# Designing a minibinder for a YraN family protein

The target is a YraN family protein from Phycisphaerae.

Target sequence: MKKLKQWLTALQILLFEDINSKKHSPSYRKKLIGKRGEKVAHSYLRKAGWRCIAKNVRFGKDELDILAMTPDERTLVIVEVRSTAIEHKKPEHTIDRAKRTTMLRIAKQLRGHARHHSCLLRVDLVTVCIAQKKPKIEHFRGILQLSQSRSFS

Starting binder: SDEEEDGGLTLEELFVILFDELEEVIKVISSMVLSPKLERLGIKWLKAAIAFAIAYKRAKRGGSKRAARRAYRVMRRAFEEFMEQARREQ

Co-folded model of the target and the binder:
Amino acid sequence: MKKLKQWLTALQILLFEDINSKKHSPSYRKKLIGKRGEKVAHSYLRKAGWRCIAKNVRFGKDELDILAMTPDERTLVIVEVRSTAIEHKKPEHTIDRAKRTTMLRIAKQLRGHARHHSCLLRVDLVTVCIAQKKPKIEHFRGILQLSQSRSFS
Amino acid sequence: SDEEEDGGLTLEELFVILFDELEEVIKVISSMVLSPKLERLGIKWLKAAIAFAIAYKRAKRGGSKRAARRAYRVMRRAFEEFMEQARREQ
């Protein structure tokens, strides 16, 4: 333990200026990994025949990652992208309550657009683990119930 | 570029991964009493992480990018060994 802590301290000293740099802050690291994960998810959807309409669309303080159309052109999909450098065995319900609420707000804003184009509206999750030689991608379709929650007064 | 050899990642993205691995290693160290085997694997990762950090900084100043990528792969393998053993002992 004492020897391990000495090596840990040596690494932390070596990284000290990088940790305190704007370019290596925790928030910058999450943003960089997130941008890479979005590129991977975008490529995955295109290869699967999806038409990607827009990326990083803002709705006030809320932001959706990818807005896309299914290959059959029948479903407008809000795609949330979750990226990690470390593989975690998390179920499809790893999106927290606050994020679910944000996604529902965005879906409400897009209801008129979906009707205008005679499309169904859906929310999907794409998870990307990017630290591996080949990115590990999982695609969870229809992670939120929209029609029941939106239909009432 | 060699981005395709490392899953399409840039050297900058590989360096960011070091910090994520460090956070996970600290969590393990803080959450449990380490066996001699797990402590040895932790030191192995720490040495590999130091080597990668040095190789990355040299590559930023015109040094070998290939050497930095090799050091990354050594660090990643050591990380996976440490985490696998930690899971076995939890």

All structures and binding outcomes here are computed predictions, not measurements.

## The target's N-terminal region and the patch around R29

How would binding shift if the binder took on L46F? It would probably not shift. On binder helix 3, phenylalanine meets the same target residues as leucine: L4, W7, L8 and L11. This hydrophobic patch seems to accept either, and the starting design remains the current lead.

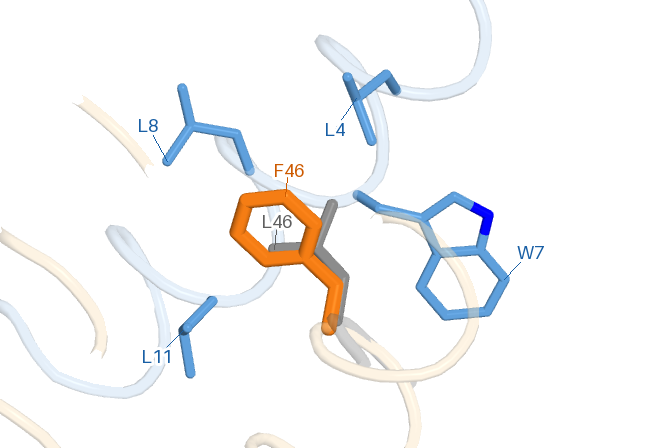
Binder substitution L46F beside target L4, W7, L8 and L11, with the old side chain gray, the new one orange and target residues blue. Here and below, any dashes link polar atoms that lie close in one sampled model; the description keeps to bonds found in a majority of the models.

Is there a binding penalty from V16A+K47F? Yes, a penalty is predicted, and both are dropped. On binder helix 2, V16 rests against target R29, L32 and I33, whereas alanine reaches only R29. Position 47 touches target W7 either way, but binder I50 loses that tryptophan. Reduced hydrophobic contact is a plausible cause, though neither substitution is tested alone.

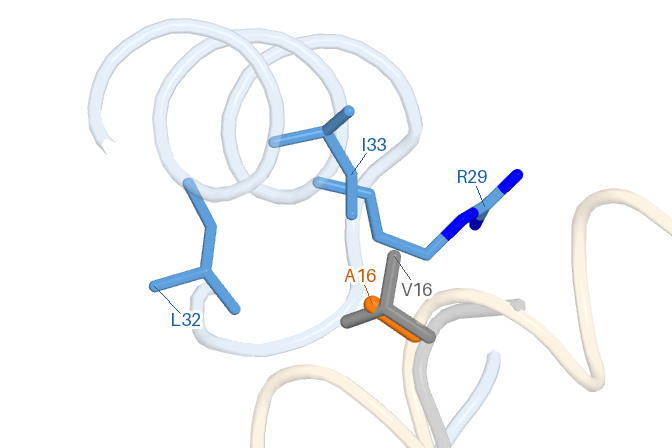
Binder V16A with target R29, L32 and I33.

What is the binding outcome of L34Y? A predicted reduction, so leucine stays. Both side chains at this binder loop position touch target M1. Elsewhere, binder E39 loses target L4 and binder A49 loses target L11, suggesting that the bulkier ring unsettles the neighboring helix.

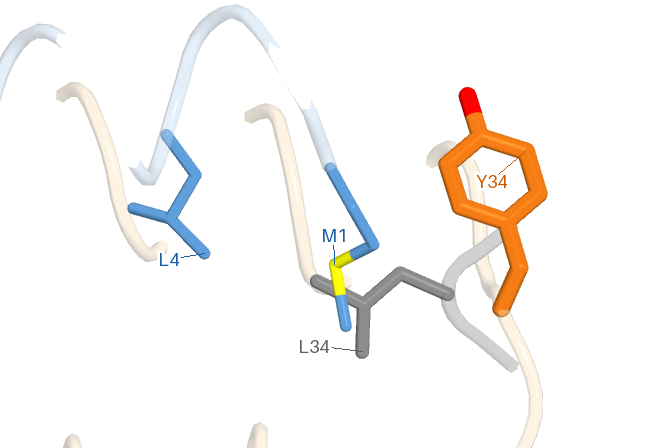
Binder L34Y with target M1 and L4.

What would I43Y do to binding? It would likely weaken it, and the candidate is set aside. On binder helix 3, tyrosine keeps isoleucine's contacts with target K3, L4 and W7 and adds a hydrogen bond to the L4 backbone. However, binder E39, K47 and A49 lose target L4, W7 and L11, respectively. The new bond may not repay the disturbed packing.

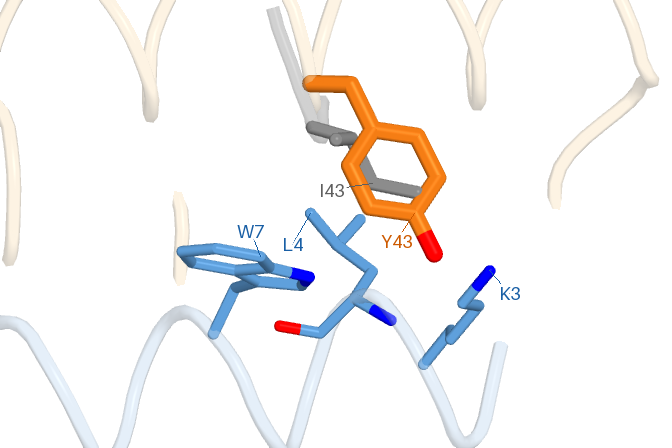
Binder I43Y with target K3, L4 and W7.

Does I26L cost any binding? No cost is predicted, and no bonus either. On binder helix 2, isoleucine only grazes target L8 and Q12, while leucine settles against L8. Binder I54 also reaches target L14, but the current lead is unchanged.

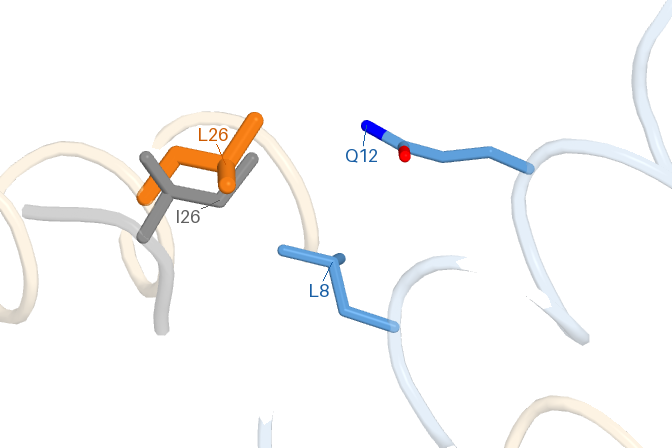
Binder I26L with target L8 and Q12.

## The target's loops and the helix around L14

What comes of E24K? No meaningful shift in predicted binding, so glutamate stays. Both side chains on binder helix 2 lie against target I86, presumably through their carbon stems, which would make charge secondary. Binder R76 gains contact with I86, while binder D20 loses its salt bridge to target R29.

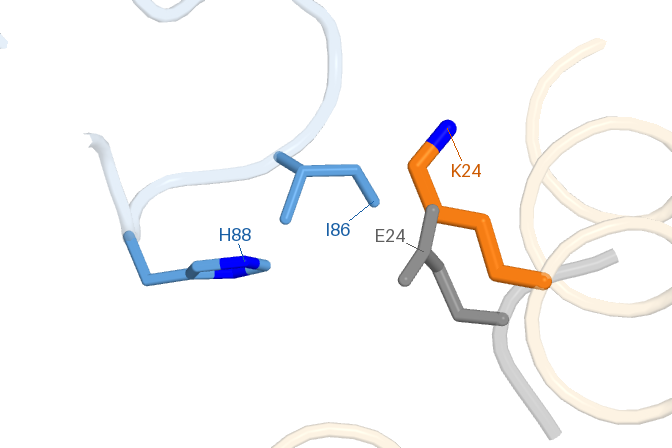
Binder E24K with target I86 and H88.

How would binding respond to I50Y? It would probably hold steady, and the substitution is not kept. On binder helix 3, isoleucine covers target W7 and L11, and tyrosine extends to A10 and L14 too. Meanwhile binder I43 loses W7 and binder L46 loses L11, so the ring may largely redistribute contact.

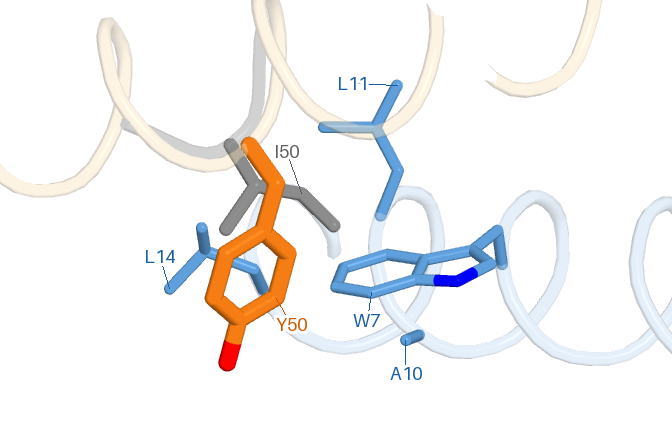
Binder I50Y with target W7, A10, L11 and L14.

Any binding penalty from G7N+E21W? None; the prediction is a bonus, and this candidate becomes the current lead. In the binder loop, G7 only skims target Q132 and K133, whereas asparagine hydrogen-bonds to the Q132 backbone and touches P135. On helix 2, E21 merely brushes target I86, while tryptophan lies against A85 and A131 and hydrogen-bonds to the A85 backbone, a bond that binder R76 gives up.

Loops often leave backbone groups available to an amide or an indole NH. Both substitutions could exploit this, and their contributions cannot be separated.

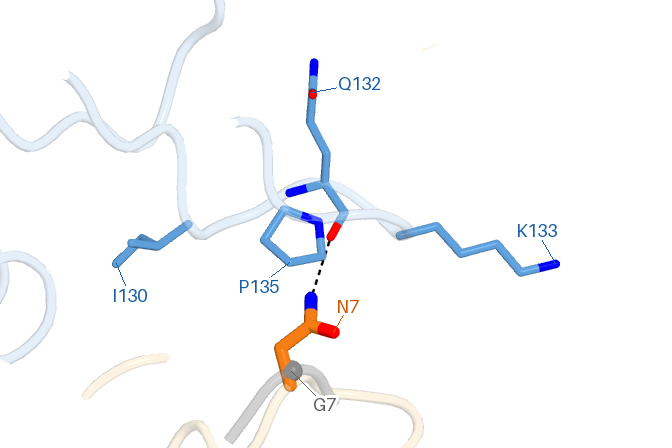
Binder G7N with target I130, Q132, K133 and P135.

What is the binding outcome of N7Q+A53H? No meaningful shift is predicted, so neither is kept. The longer glutamine retains target Q132 and P135, touches I130 and K134, and hydrogen-bonds to the I130 backbone. On binder helix 3, histidine keeps alanine's contact with target L14, reaches L15 and hydrogen-bonds to D18. Losses may offset these gains, including the bond from binder G8's backbone to target R36.

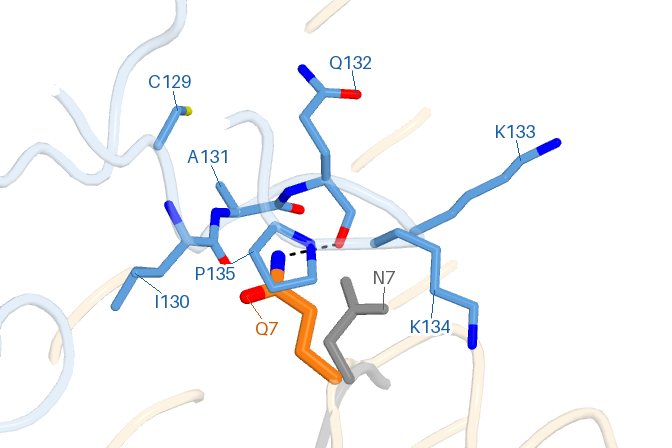
Binder N7Q with target residues C129 through P135.

## Around target R29 and R36

How would binding shift if the binder took on F19L? It would probably strengthen, and this candidate becomes the current lead. On binder helix 2, phenylalanine touches target L15, D18, I19, H24 and R29, while leucine keeps only H24 and R29. Binder K57 gains contact with target L14. The contacts do not readily explain the improvement, though a smaller side chain may ease crowding.

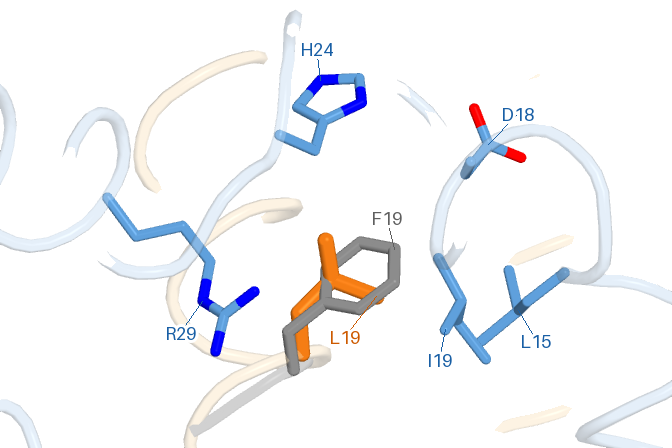
Binder F19L with target L15, D18, I19, H24 and R29.

Is there a price for D20Y+V74A? None is predicted, nor any gain, and the current lead stands. On binder helix 2, aspartate forms a salt bridge with target R29. Tyrosine instead lies against R29, I33 and A85 and hydrogen-bonds to the K30 backbone, perhaps an even trade. Position 74, on binder helix 4, has no consistent target contact either way.

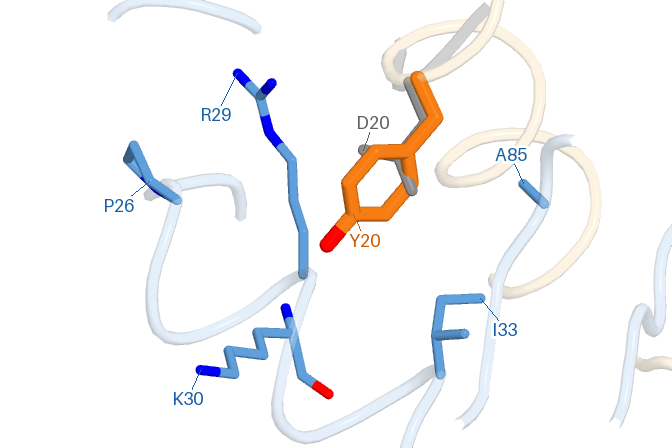
Binder D20Y with target P26, R29, K30, I33 and A85.

What results from E13K+F79P? A large predicted reduction in binding, so both are discarded. On binder helix 2, lysine keeps glutamate's contacts with target L32 and R36 but replaces the salt bridge to R36 with like charges. Proline loses F79's faint contact with target I86 and could distort binder helix 4. Binder W21 also loses its bond to the target A85 backbone. Either substitution, or both, could be responsible.

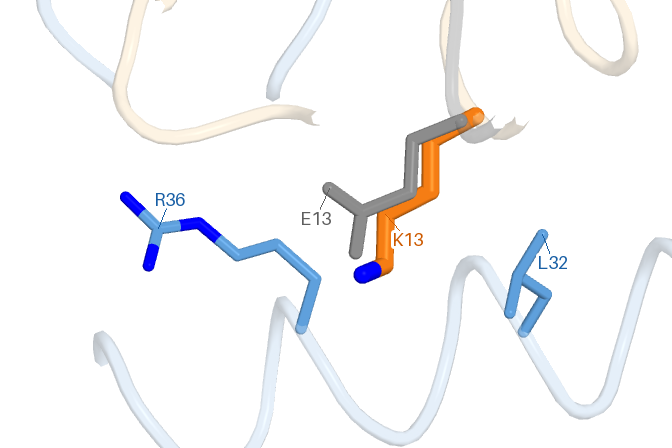
Binder E13K with target L32 and R36.

## The target's N-terminal helix and the interface rim

How would binding change with V25F+F79W? It would probably stay about the same, so neither is adopted. On binder helix 2, V25 has no stable target contact. Phenylalanine reaches target L4, but binder I29 loses it, apparently an exchange of partners. Tryptophan at binder position 79, like phenylalanine, only grazes target I86.

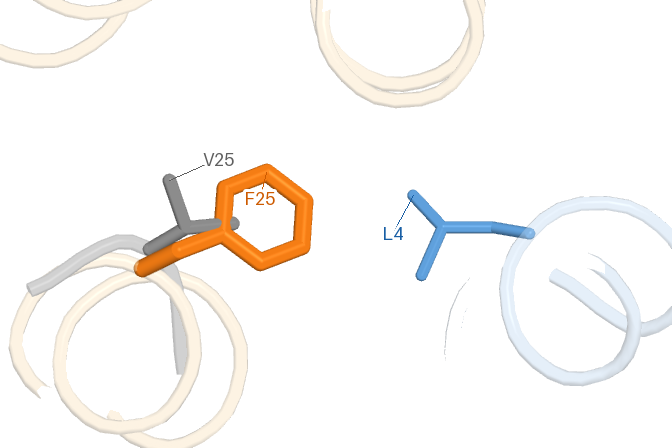
Binder V25F with target L4.

Any binding penalty from E5F+L22F? The model shows neither penalty nor bonus, and the current lead holds. On binder helix 1, E5 skims target K133, while phenylalanine finds no lasting partner. On helix 2, F22 extends leucine's contact with target L11 to Q12, L15 and I19. Binder I26 loses target L8 and binder A49 loses L11, which may cancel the benefit.

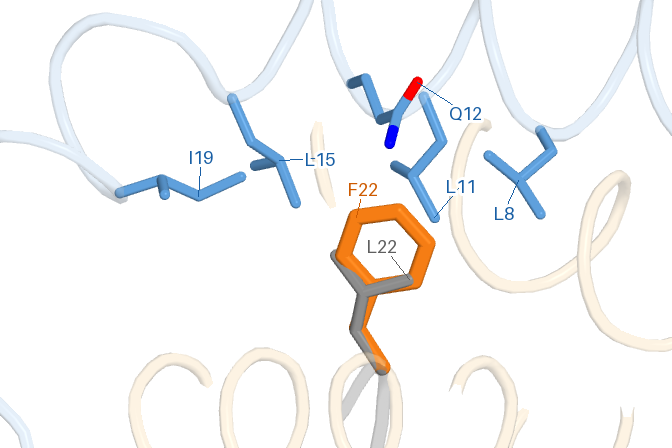
Binder L22F with target L8, L11, Q12, L15 and I19.

What is the binding outcome of E5D? No meaningful shift is predicted, and glutamate stays. The shorter aspartate loses the glancing contact with target K133, consistent with binder position 5 lying at the edge of the interface.

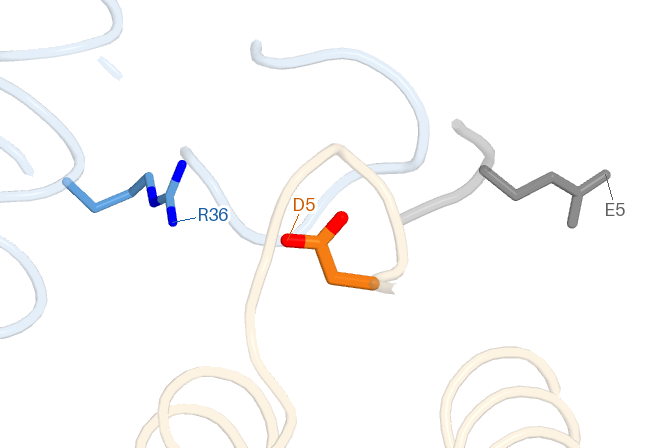
Binder E5D with target R36, the old binder laid onto the new pose.

## What the predictions favor

The best design carries G7N+E21W+F19L. It is predicted to bind far better than the start, with a confidently modelled interface.

Final binder: SDEEEDNGLTLEELFVILLDWLEEVIKVISSMVLSPKLERLGIKWLKAAIAFAIAYKRAKRGGSKRAARRAYRVMRRAFEEFMEQARREQ

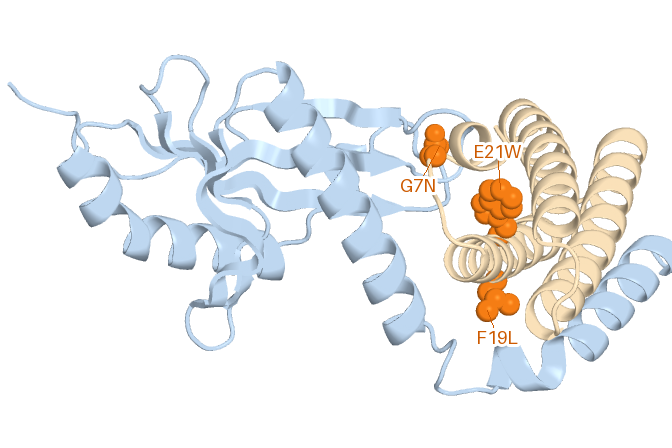
The whole final complex, with the target pale blue, the binder pale orange and side chains that differ from the start as orange spheres.

Along the target's hydrophobic face, from L4 to L15, the predictions favor aliphatic side chains at binder positions 22, 26, 43, 46 and 50. Aromatic rings are tolerated at 22, 46 and 50 without evident gain, while tyrosine is best avoided at 43 and at nearby 34.

Around target R29 and R36, they favor leucine over phenylalanine at binder position 19. The modelled interface also relies on binder V16 for hydrophobic contact and on salt bridges from binder E13 to R36, D20 and E23 to R29, and K57 to target D18, although D20 appears replaceable. The pairs V16A+K47F and especially E13K+F79P are disfavored.

At the target loops around A85 and Q132, the predictions favor binder N7 together with W21, combining backbone hydrogen bonds with a broad hydrophobic surface. Added contacts alone are a poor guide, since they often coincide with losses elsewhere.